A phenylalanine, set in a loop between two acidic residues, is the landmark of this site on a bacterial GFA family protein. The binder facing it was a three-helix minibinder of 71 residues. All structures and outcomes here were computed, not measured, so changes in binding reflect a model's assessment of each variant's interface.

Target: MKTIGSCLCGSIEFSITDMSNNIYQCHCSLCRKQGGSASNTGTVVPLRNFQWTKGKENIKSWVKDSGFRSDFCSLCGSPVPNPLREFDYYWIPVGTLDDGPFNIVASIYTESKATWGVVAPVGTRHKTMPMFEEFIALLRNGDHG

Starting binder: MELPDKPTQEQREDGYFLAAQFIANAGNEAKRRRVMKSVRKVLKKMTPKQQRDFLRWFREAVEEGERRANQ

Predicted complex (target, then binder):
């Protein structure tokens, strides 16, 4: 099964094989600023399952010393997928994907949420974040570590 | 009297991300060294009180994560 995504202007395109329908929302202050919203909605996929299909050269990156990363289309500004530093996964902004039967299974960094933000009424809630392997398990099969 | 300095919300969030990187790369010395270089860069932006609280938290997070990984 292949899932297709793109930036707003269509200059950047990518495809993902074997992506789960499980997604999460992060309420941390970094995600709120990067996306300009109450949360970032994302998922992660193994590097081998991700492929740029168009316009990779139009990507610009900004990276914090901690490795937090903002990749975006240089033409339209849309966030686009980025590799996670020191992990073997790509982070996927779910809003760039063709729509599908996605399920929010976790909300993370709820202690950092904006006062005007709403935490999804489904899935598990985490004040900060579970261990990365536990987080992956939530996104790929729903088991905890 | 010591000021009750705590890491900012952003500093704590950066710290968690660094701890996750360190934990996930057990056995990869080069990647762990790169993570620790990043930890030192982040620490330079903190007061001494913030540094002490951050390092205690970072150590505890790493120990907890390694305990779980060995299960």
């Amino acid at each position: 099964m292949k899932t297709i995504g793109s930036c707003l202007c269509g200059s950047i395109e990518f495809s993902i094989t074997d992506m789960s329908n499980n997604i999460y929302q992060c309420h941390c202050s970094l995600c709120r600023k990067q996306g300009g919203s109450a949360s970032n909605t994302g998922t992660v996929v193994p590097l081998r399952n991700f492929q740029w299909t168009k316009g990779k050269e139009n990507i610009k990156s900004w990276v914090k010393d901690s490795g937090f990363r903002s990749d975006f289309c240089s033409l339209c500004g849309s966030p686009v997928p980025n590799p996670l530093r020191e992990f073997d996964y790509y982070w996927i902004p779910v809003g760039t994907l063709d729509d599908g039967p996605f399920n929010i299974v976790a909300s993370i960094y709820t202690e950092s949420k904006a006062t005007w933000g709403v935490v999804a009424p489904v899935g598990t809630r985490h004040k900060t974040m579970p261990m990365f392997e536990e987080f992956i398990a939530l996104l790929r099969n729903g088991d905890h570590g | 009297m010591e000021l009750p300095d705590k890491p900012t919300q952003e500093q704590r969030e950066d710290g968690y991300f660094l701890a996750a990187q360190f934990i996930a790369n057990a056995g990869n010395e080069a990647k762990r060294r790169r993570v620790m270089k990043s930890v030192r860069k982040v620490l330079k932006k903190m007061t001494p009180k913030q540094q002490r609280d951050f390092l205690r938290w970072f150590r505890e997070a790493v120990e907890e994560g390694e305990r779980r990984a060995n299960q």

Each round mutated the parent, the best design so far. Mutated residues are always the binder's, and the partners they touched are the target's.

## Round 1: Two lysines

Helix 2 received lysine 31 to arginine and lysine 37 to glutamate. Lys31 had rested against Glu86 and formed a salt bridge with Asp88, while Lys37 had no lasting contact. Carrying both mutations, the binder formed a stronger predicted interaction than the starting design and became the parent. Arg31 bridged to both Glu86 and Asp88, while Glu37 stayed out of contact. Arginine's broad charged group probably suited the neighboring acids.

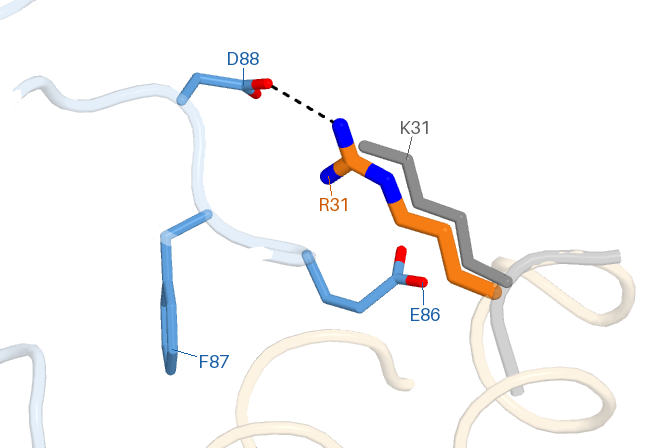
Lysine 31 to arginine near target Glu86, Phe87 and Asp88, with the old side chain gray, the new one orange and the target's residues blue. Throughout, dashed lines are the polar contacts of just the one model drawn; the description keeps to bonds found in a majority of the models.

## Round 2: Positions 10 and 69

The mutations were glutamate 10 to lysine (helix 1) and alanine 69 to leucine (helix 3). Glu10 had touched Leu30 and paired with Lys64; Ala69 had grazed Met131. With these changes, the binder was predicted to hold the target less firmly. Lys10 lost the salt bridge and sat near the target's Lys33, a likely source of repulsion. Leu69 only brushed Met131 and Glu133.

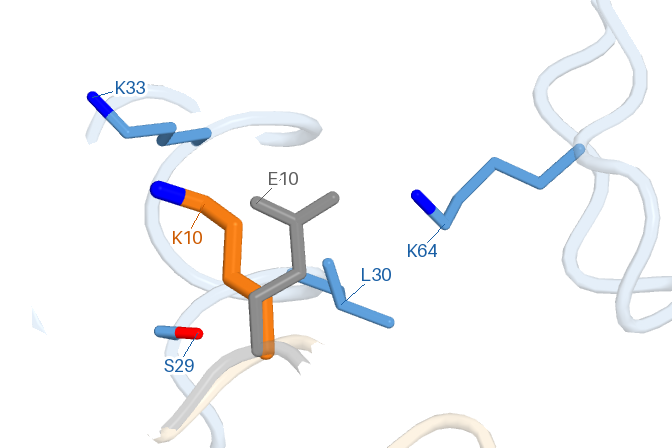
Glutamate 10 to lysine near target Leu30, Lys33 and Lys64.

## Round 3: Near the amino terminus

Next came proline 7 to phenylalanine, in a loop without steady target contact, and glutamine 9 to aspartate, in helix 1. Gln9 had touched Ser29 and hydrogen-bonded to Ser112. Relative to the parent, this was a better predicted binder, and it was carried forward. Phe7 found no stable partner and Asp9 only skimmed the serines, so the contacts did not explain the gain.

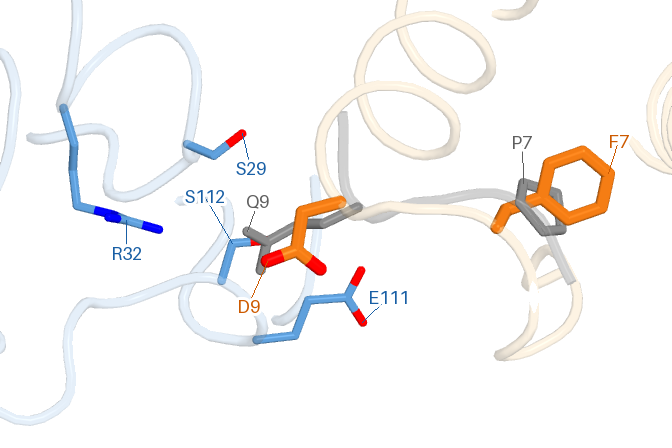
Glutamine 9 to aspartate and proline 7 to phenylalanine near target Ser29 and Ser112.

## Round 4: Positions 10 and 20

Glutamate 10 to lysine returned with alanine 20 to asparagine. Glu10 had paired with Lys64, and Ala20, further along helix 1, had grazed Phe87. Carrying these, the binder formed a far weaker predicted interaction. It could not be placed reliably on the target, leaving the separate effects of the charge reversal and the larger polar residue unknown.

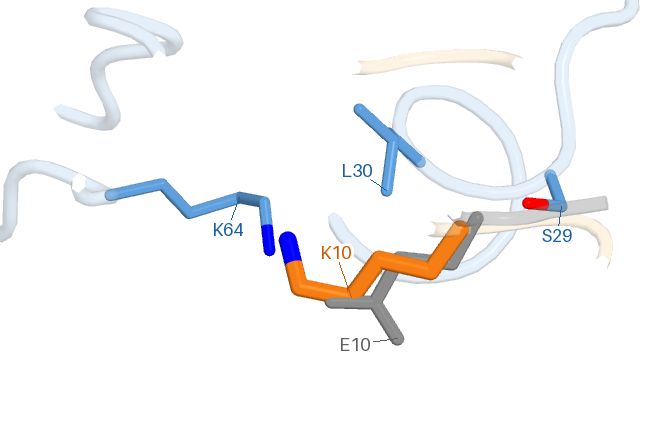
Glutamate 10 to lysine near target Leu30 and Lys64, with the variant laid onto the earlier design's pose.

## Round 5: Positions 21 and 41

This round tried glutamine 21 to glutamate (helix 1) and lysine 41 to leucine (helix 2). Gln21 had hydrogen-bonded to Arg85 and the Ser66 backbone while lying against Glu86 and Phe87; Lys41 had touched Asp65. With both, the modelled binder held the target less firmly. Leu41 still touched Asp65, and Glu21 gained a salt bridge to Arg85 but lost the backbone bond. That loss may have mattered: glutamine can donate a hydrogen bond, whereas charged glutamate cannot.

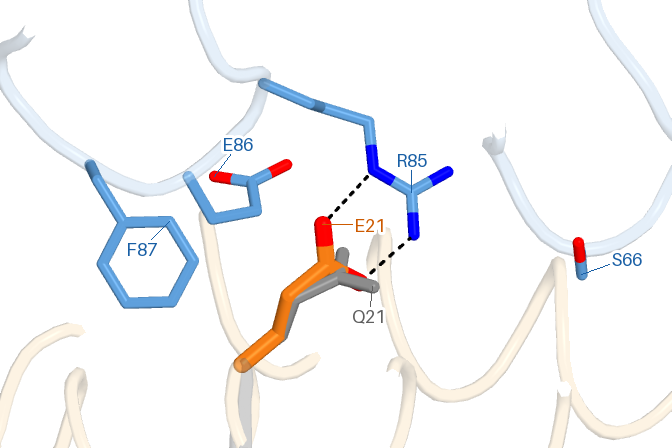
Glutamine 21 to glutamate near target Ser66, Arg85, Glu86 and Phe87.

## Round 6: Positions 13 and 31

Glutamate 13 to arginine accompanied arginine 31 to lysine. Glu13, in helix 1, had hydrogen-bonded to Ser29, Ser112 and the Leu30 backbone; Arg31 had bridged Glu86 and Asp88. Relative to the parent, the pair made a poorer predicted binder. Arg13 lost those hydrogen bonds, although the binder's Asp9 picked up both serines, and Lys31 lost the Glu86 salt bridge. Either mutation could have been responsible.

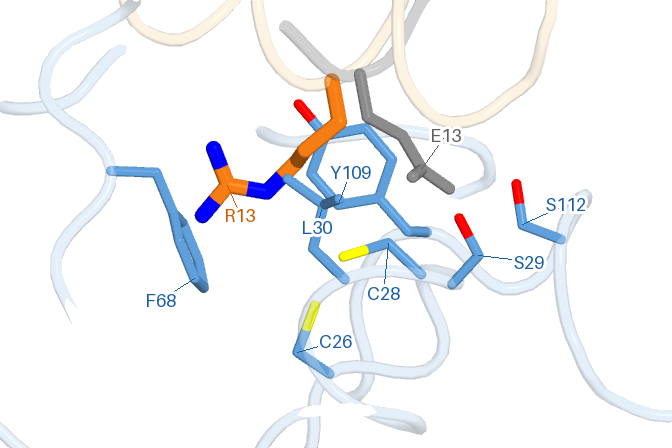
Glutamate 13 to arginine near target Cys28, Ser29, Leu30, Tyr109 and Ser112.

## Round 7: Along helix 1

The mutations were phenylalanine 17 to methionine and alanine 24 to histidine. Phe17 had covered Ser66, Gly67, Phe68 and Phe87, and Ala24 had touched Phe87. Carrying both, the binder formed a stronger predicted interaction and became the parent. Met17 kept all but the Phe87 contact. His24 lay against Phe87 and Phe132 and hydrogen-bonded to Glu133. A polar ring plausibly suited this aromatic patch with an acidic edge, though Met17 may have contributed too.

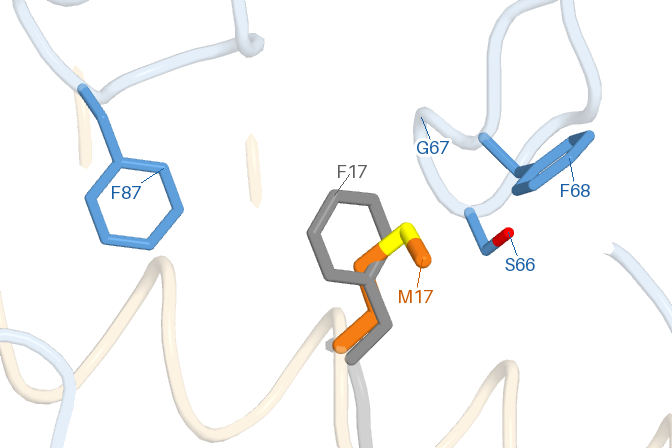
Phenylalanine 17 to methionine near target Ser66, Gly67, Phe68 and Phe87.

## Round 8: Positions 13 and 65

Glutamate 13 to glutamine came with glycine 65 to alanine, in helix 3. Glu13 had hydrogen-bonded to Ser29 and Ser112, and Gly65 had scarcely reached Met131. With these, the binder was predicted to hold the target about as firmly, and the parent was retained. Gln13 lost the hydrogen bonds but still touched Cys28, Leu30 and Tyr109, while Ala65 settled against Met131. Either those bonds mattered little or the added packing offset them.

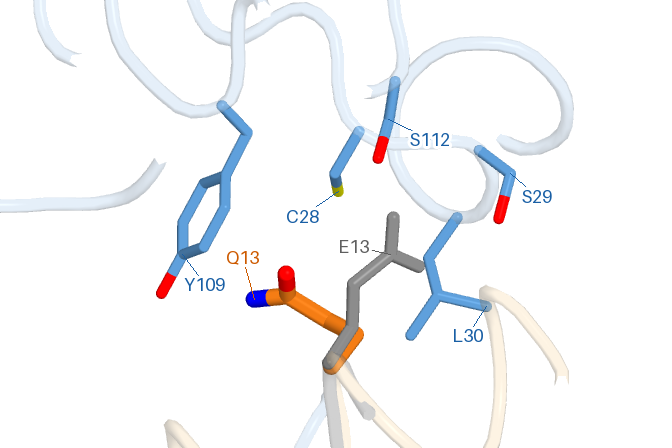
Glutamate 13 to glutamine near target Cys28, Ser29, Leu30, Tyr109 and Ser112.

## Round 9: Positions 21 and 65

Glutamine 21 to methionine was paired with glycine 65 to leucine. Gln21 had bonded to Ser66 and Arg85, and Gly65 had grazed Met131. Relative to the parent, this was a much poorer predicted binder. Met21 still touched Glu86 and Phe87 but made neither hydrogen bond, a likely cost. Leu65 met Met131, though its bulk could also have hurt.

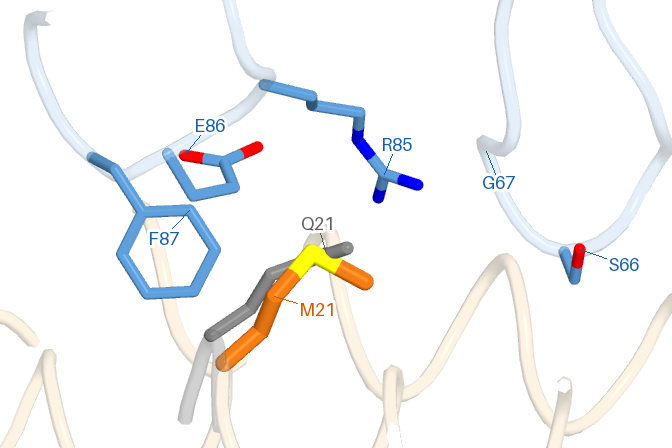
Glutamine 21 to methionine near target Ser66, Arg85, Glu86 and Phe87.

## Round 10: Positions 24 and 31

Histidine 24 to alanine joined arginine 31 to histidine. His24 had touched Phe87 and Phe132 and bonded to Glu133; Arg31 had bridged Glu86 and Asp88. Carrying these, the binder formed a far weaker predicted interaction. Ala24 kept the phenylalanine contacts without the hydrogen bond, and His31, shorter than arginine and usually neutral, made no salt bridges. Losing polar contacts at both places probably added up.

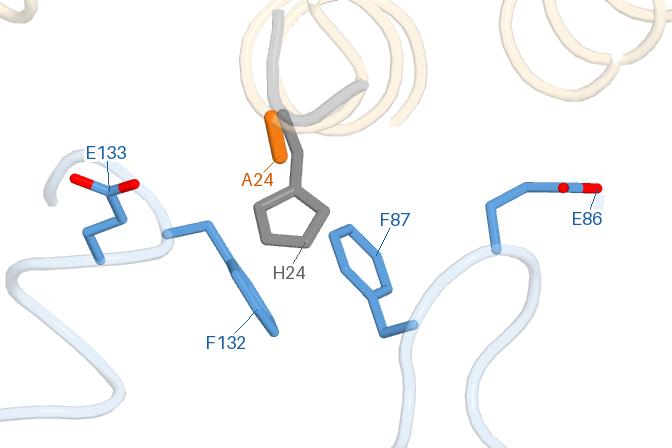
Histidine 24 to alanine near target Phe87, Phe132 and Glu133.

## Round 11: Positions 2 and 24

The mutations were glutamate 2 to arginine, in the opening loop, and histidine 24 to asparagine. Glu2 had paired with Lys127 while sitting near the like-charged Glu111; His24 had reached Phe87, Phe132 and Glu133. With both, the modelled binder held the target less firmly. Arg2 switched its salt bridge to Glu111. Asn24 bonded to the Glu86 backbone but lost Phe132 and Glu133, suggesting that a small amide was an incomplete substitute for the ring.

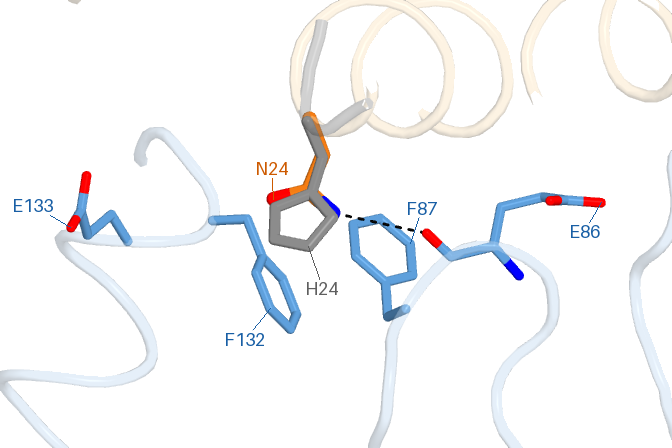
Histidine 24 to asparagine near target Glu86, Phe87, Phe132 and Glu133.

## Round 12: Positions 10 and 21

Glutamate 10 to lysine was combined with glutamine 21 to valine. The old residues had paired with Lys64 and bonded to Ser66 and Arg85, respectively. Relative to the parent, the result was a far poorer predicted binder. No trustworthy binding arrangement emerged, perhaps because neither replacement could reproduce those polar contacts.

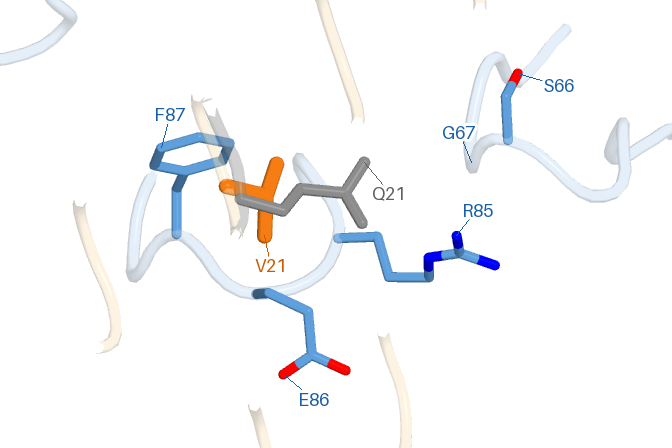
Glutamine 21 to valine near target Ser66, Arg85, Glu86 and Phe87, with the variant laid onto the earlier design's pose.

## Round 13: Positions 21 and 38

Glutamine 21 to glycine came with serine 38 to lysine, in helix 2. Both old residues had hydrogen-bonded to Arg85, with Gln21 also bonding to the Ser66 backbone and Ser38 to that of Asp65. Carrying these, the binder formed a weaker predicted interaction. Gly21 only brushed Phe87. Lys38 lay against Ser66 and Gly67 and paired with Glu86, possibly making up for part of the lost hydrogen bonding.

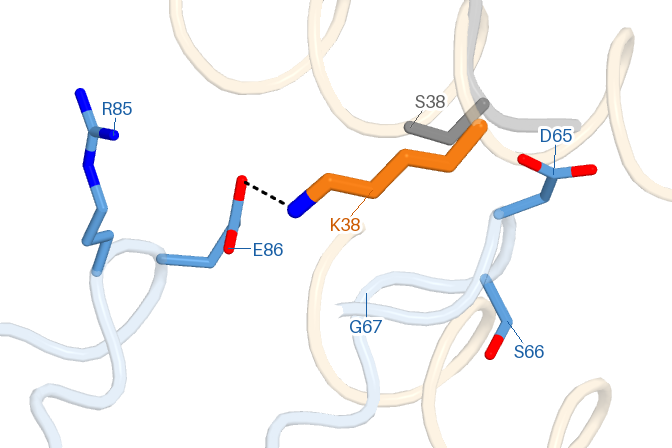
Serine 38 to lysine near target Asp65, Ser66, Gly67, Arg85 and Glu86.

## Round 14: Two leucines

Helix 1 received aspartate 14 to leucine and tyrosine 16 to leucine. Asp14 had paired with Lys64 and hydrogen-bonded to Ser66; Tyr16 had rested on Tyr109 and Thr128. With these, the binder was predicted to hold the target much less firmly. Leu16 kept the tyrosine's partners, whereas Leu14 merely touched Leu30 and Ser66. The lost polar contacts of Asp14 were the likelier cause.

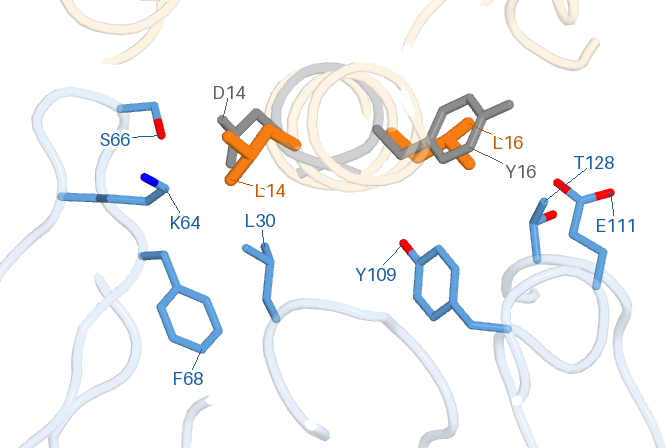
Aspartate 14 to leucine and tyrosine 16 to leucine near target Leu30, Lys64, Ser66, Tyr109 and Thr128.

## Round 15: Positions 10 and 68

Glutamate 10 to lysine accompanied arginine 68 to serine, in helix 3. Glu10 had paired with Lys64, and Arg68 had touched Met131 and paired with Glu134. Relative to the parent, this was a much poorer predicted binder. Its placement was too uncertain to read contacts from, but removing salt bridges on separate helices was a plausible cause.

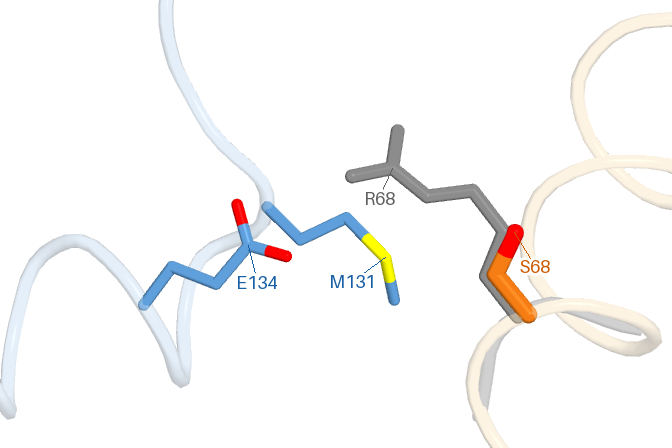
Arginine 68 to serine near target Met131 and Glu134, with the variant laid onto the earlier design's pose.

## Round 16: Positions 16 and 31

Tyrosine 16 to leucine was paired with arginine 31 to lysine. Tyr16 had touched Tyr109 and Thr128; Arg31 had bridged Glu86 and Asp88 and bonded to the Glu86 backbone. Carrying both, the binder formed a weaker predicted interaction. Leu16 again kept its partners, while Lys31 retained a salt bridge only to Asp88. This fitted a preference for arginine, though no round isolated it.

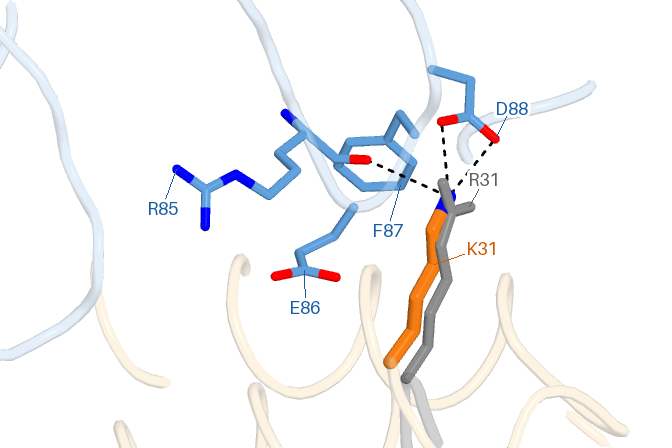
Arginine 31 to lysine near target Glu86, Phe87 and Asp88.

## What the target wants

The best design came from round 7 and was predicted, with a confidently modelled interface, to bind far better than the start. It carried Phe7, Asp9, Met17, His24, Arg31 and Glu37.

Final binder: MELPDKFTDEQREDGYMLAAQFIHNAGNEARRRRVMESVRKVLKKMTPKQQRDFLRWFREAVEEGERRANQ

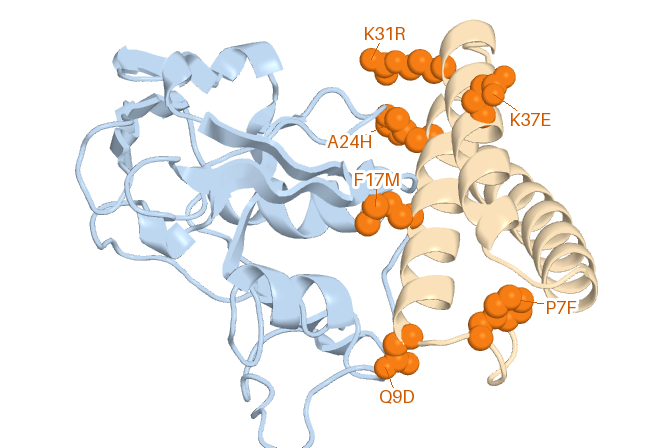
The whole final complex, with the target pale blue, the binder pale orange and side chains that differ from the start as orange spheres.

Because mutations came in pairs, preferences at single positions remain inferences. On binder helix 1, the predictions favor acids at 10 and 14 facing the target's Lys64, and glutamine at 21 bonding to its Ser66 and Arg85. They also favor methionine at 17 against target Phe68, together with histidine at 24 reaching target Phe87, Phe132 and Glu133. Binder position 13 appeared to accept glutamate or glutamine.

On the other helices, the predictions favor arginine at 31, spanning the target's Glu86 and Asp88, and support keeping the binder's Ser38 and Arg68. They argue against lysine at binder position 10, against nonpolar replacements at 14 or 21, and against trading away backbone hydrogen bonds for a new salt bridge.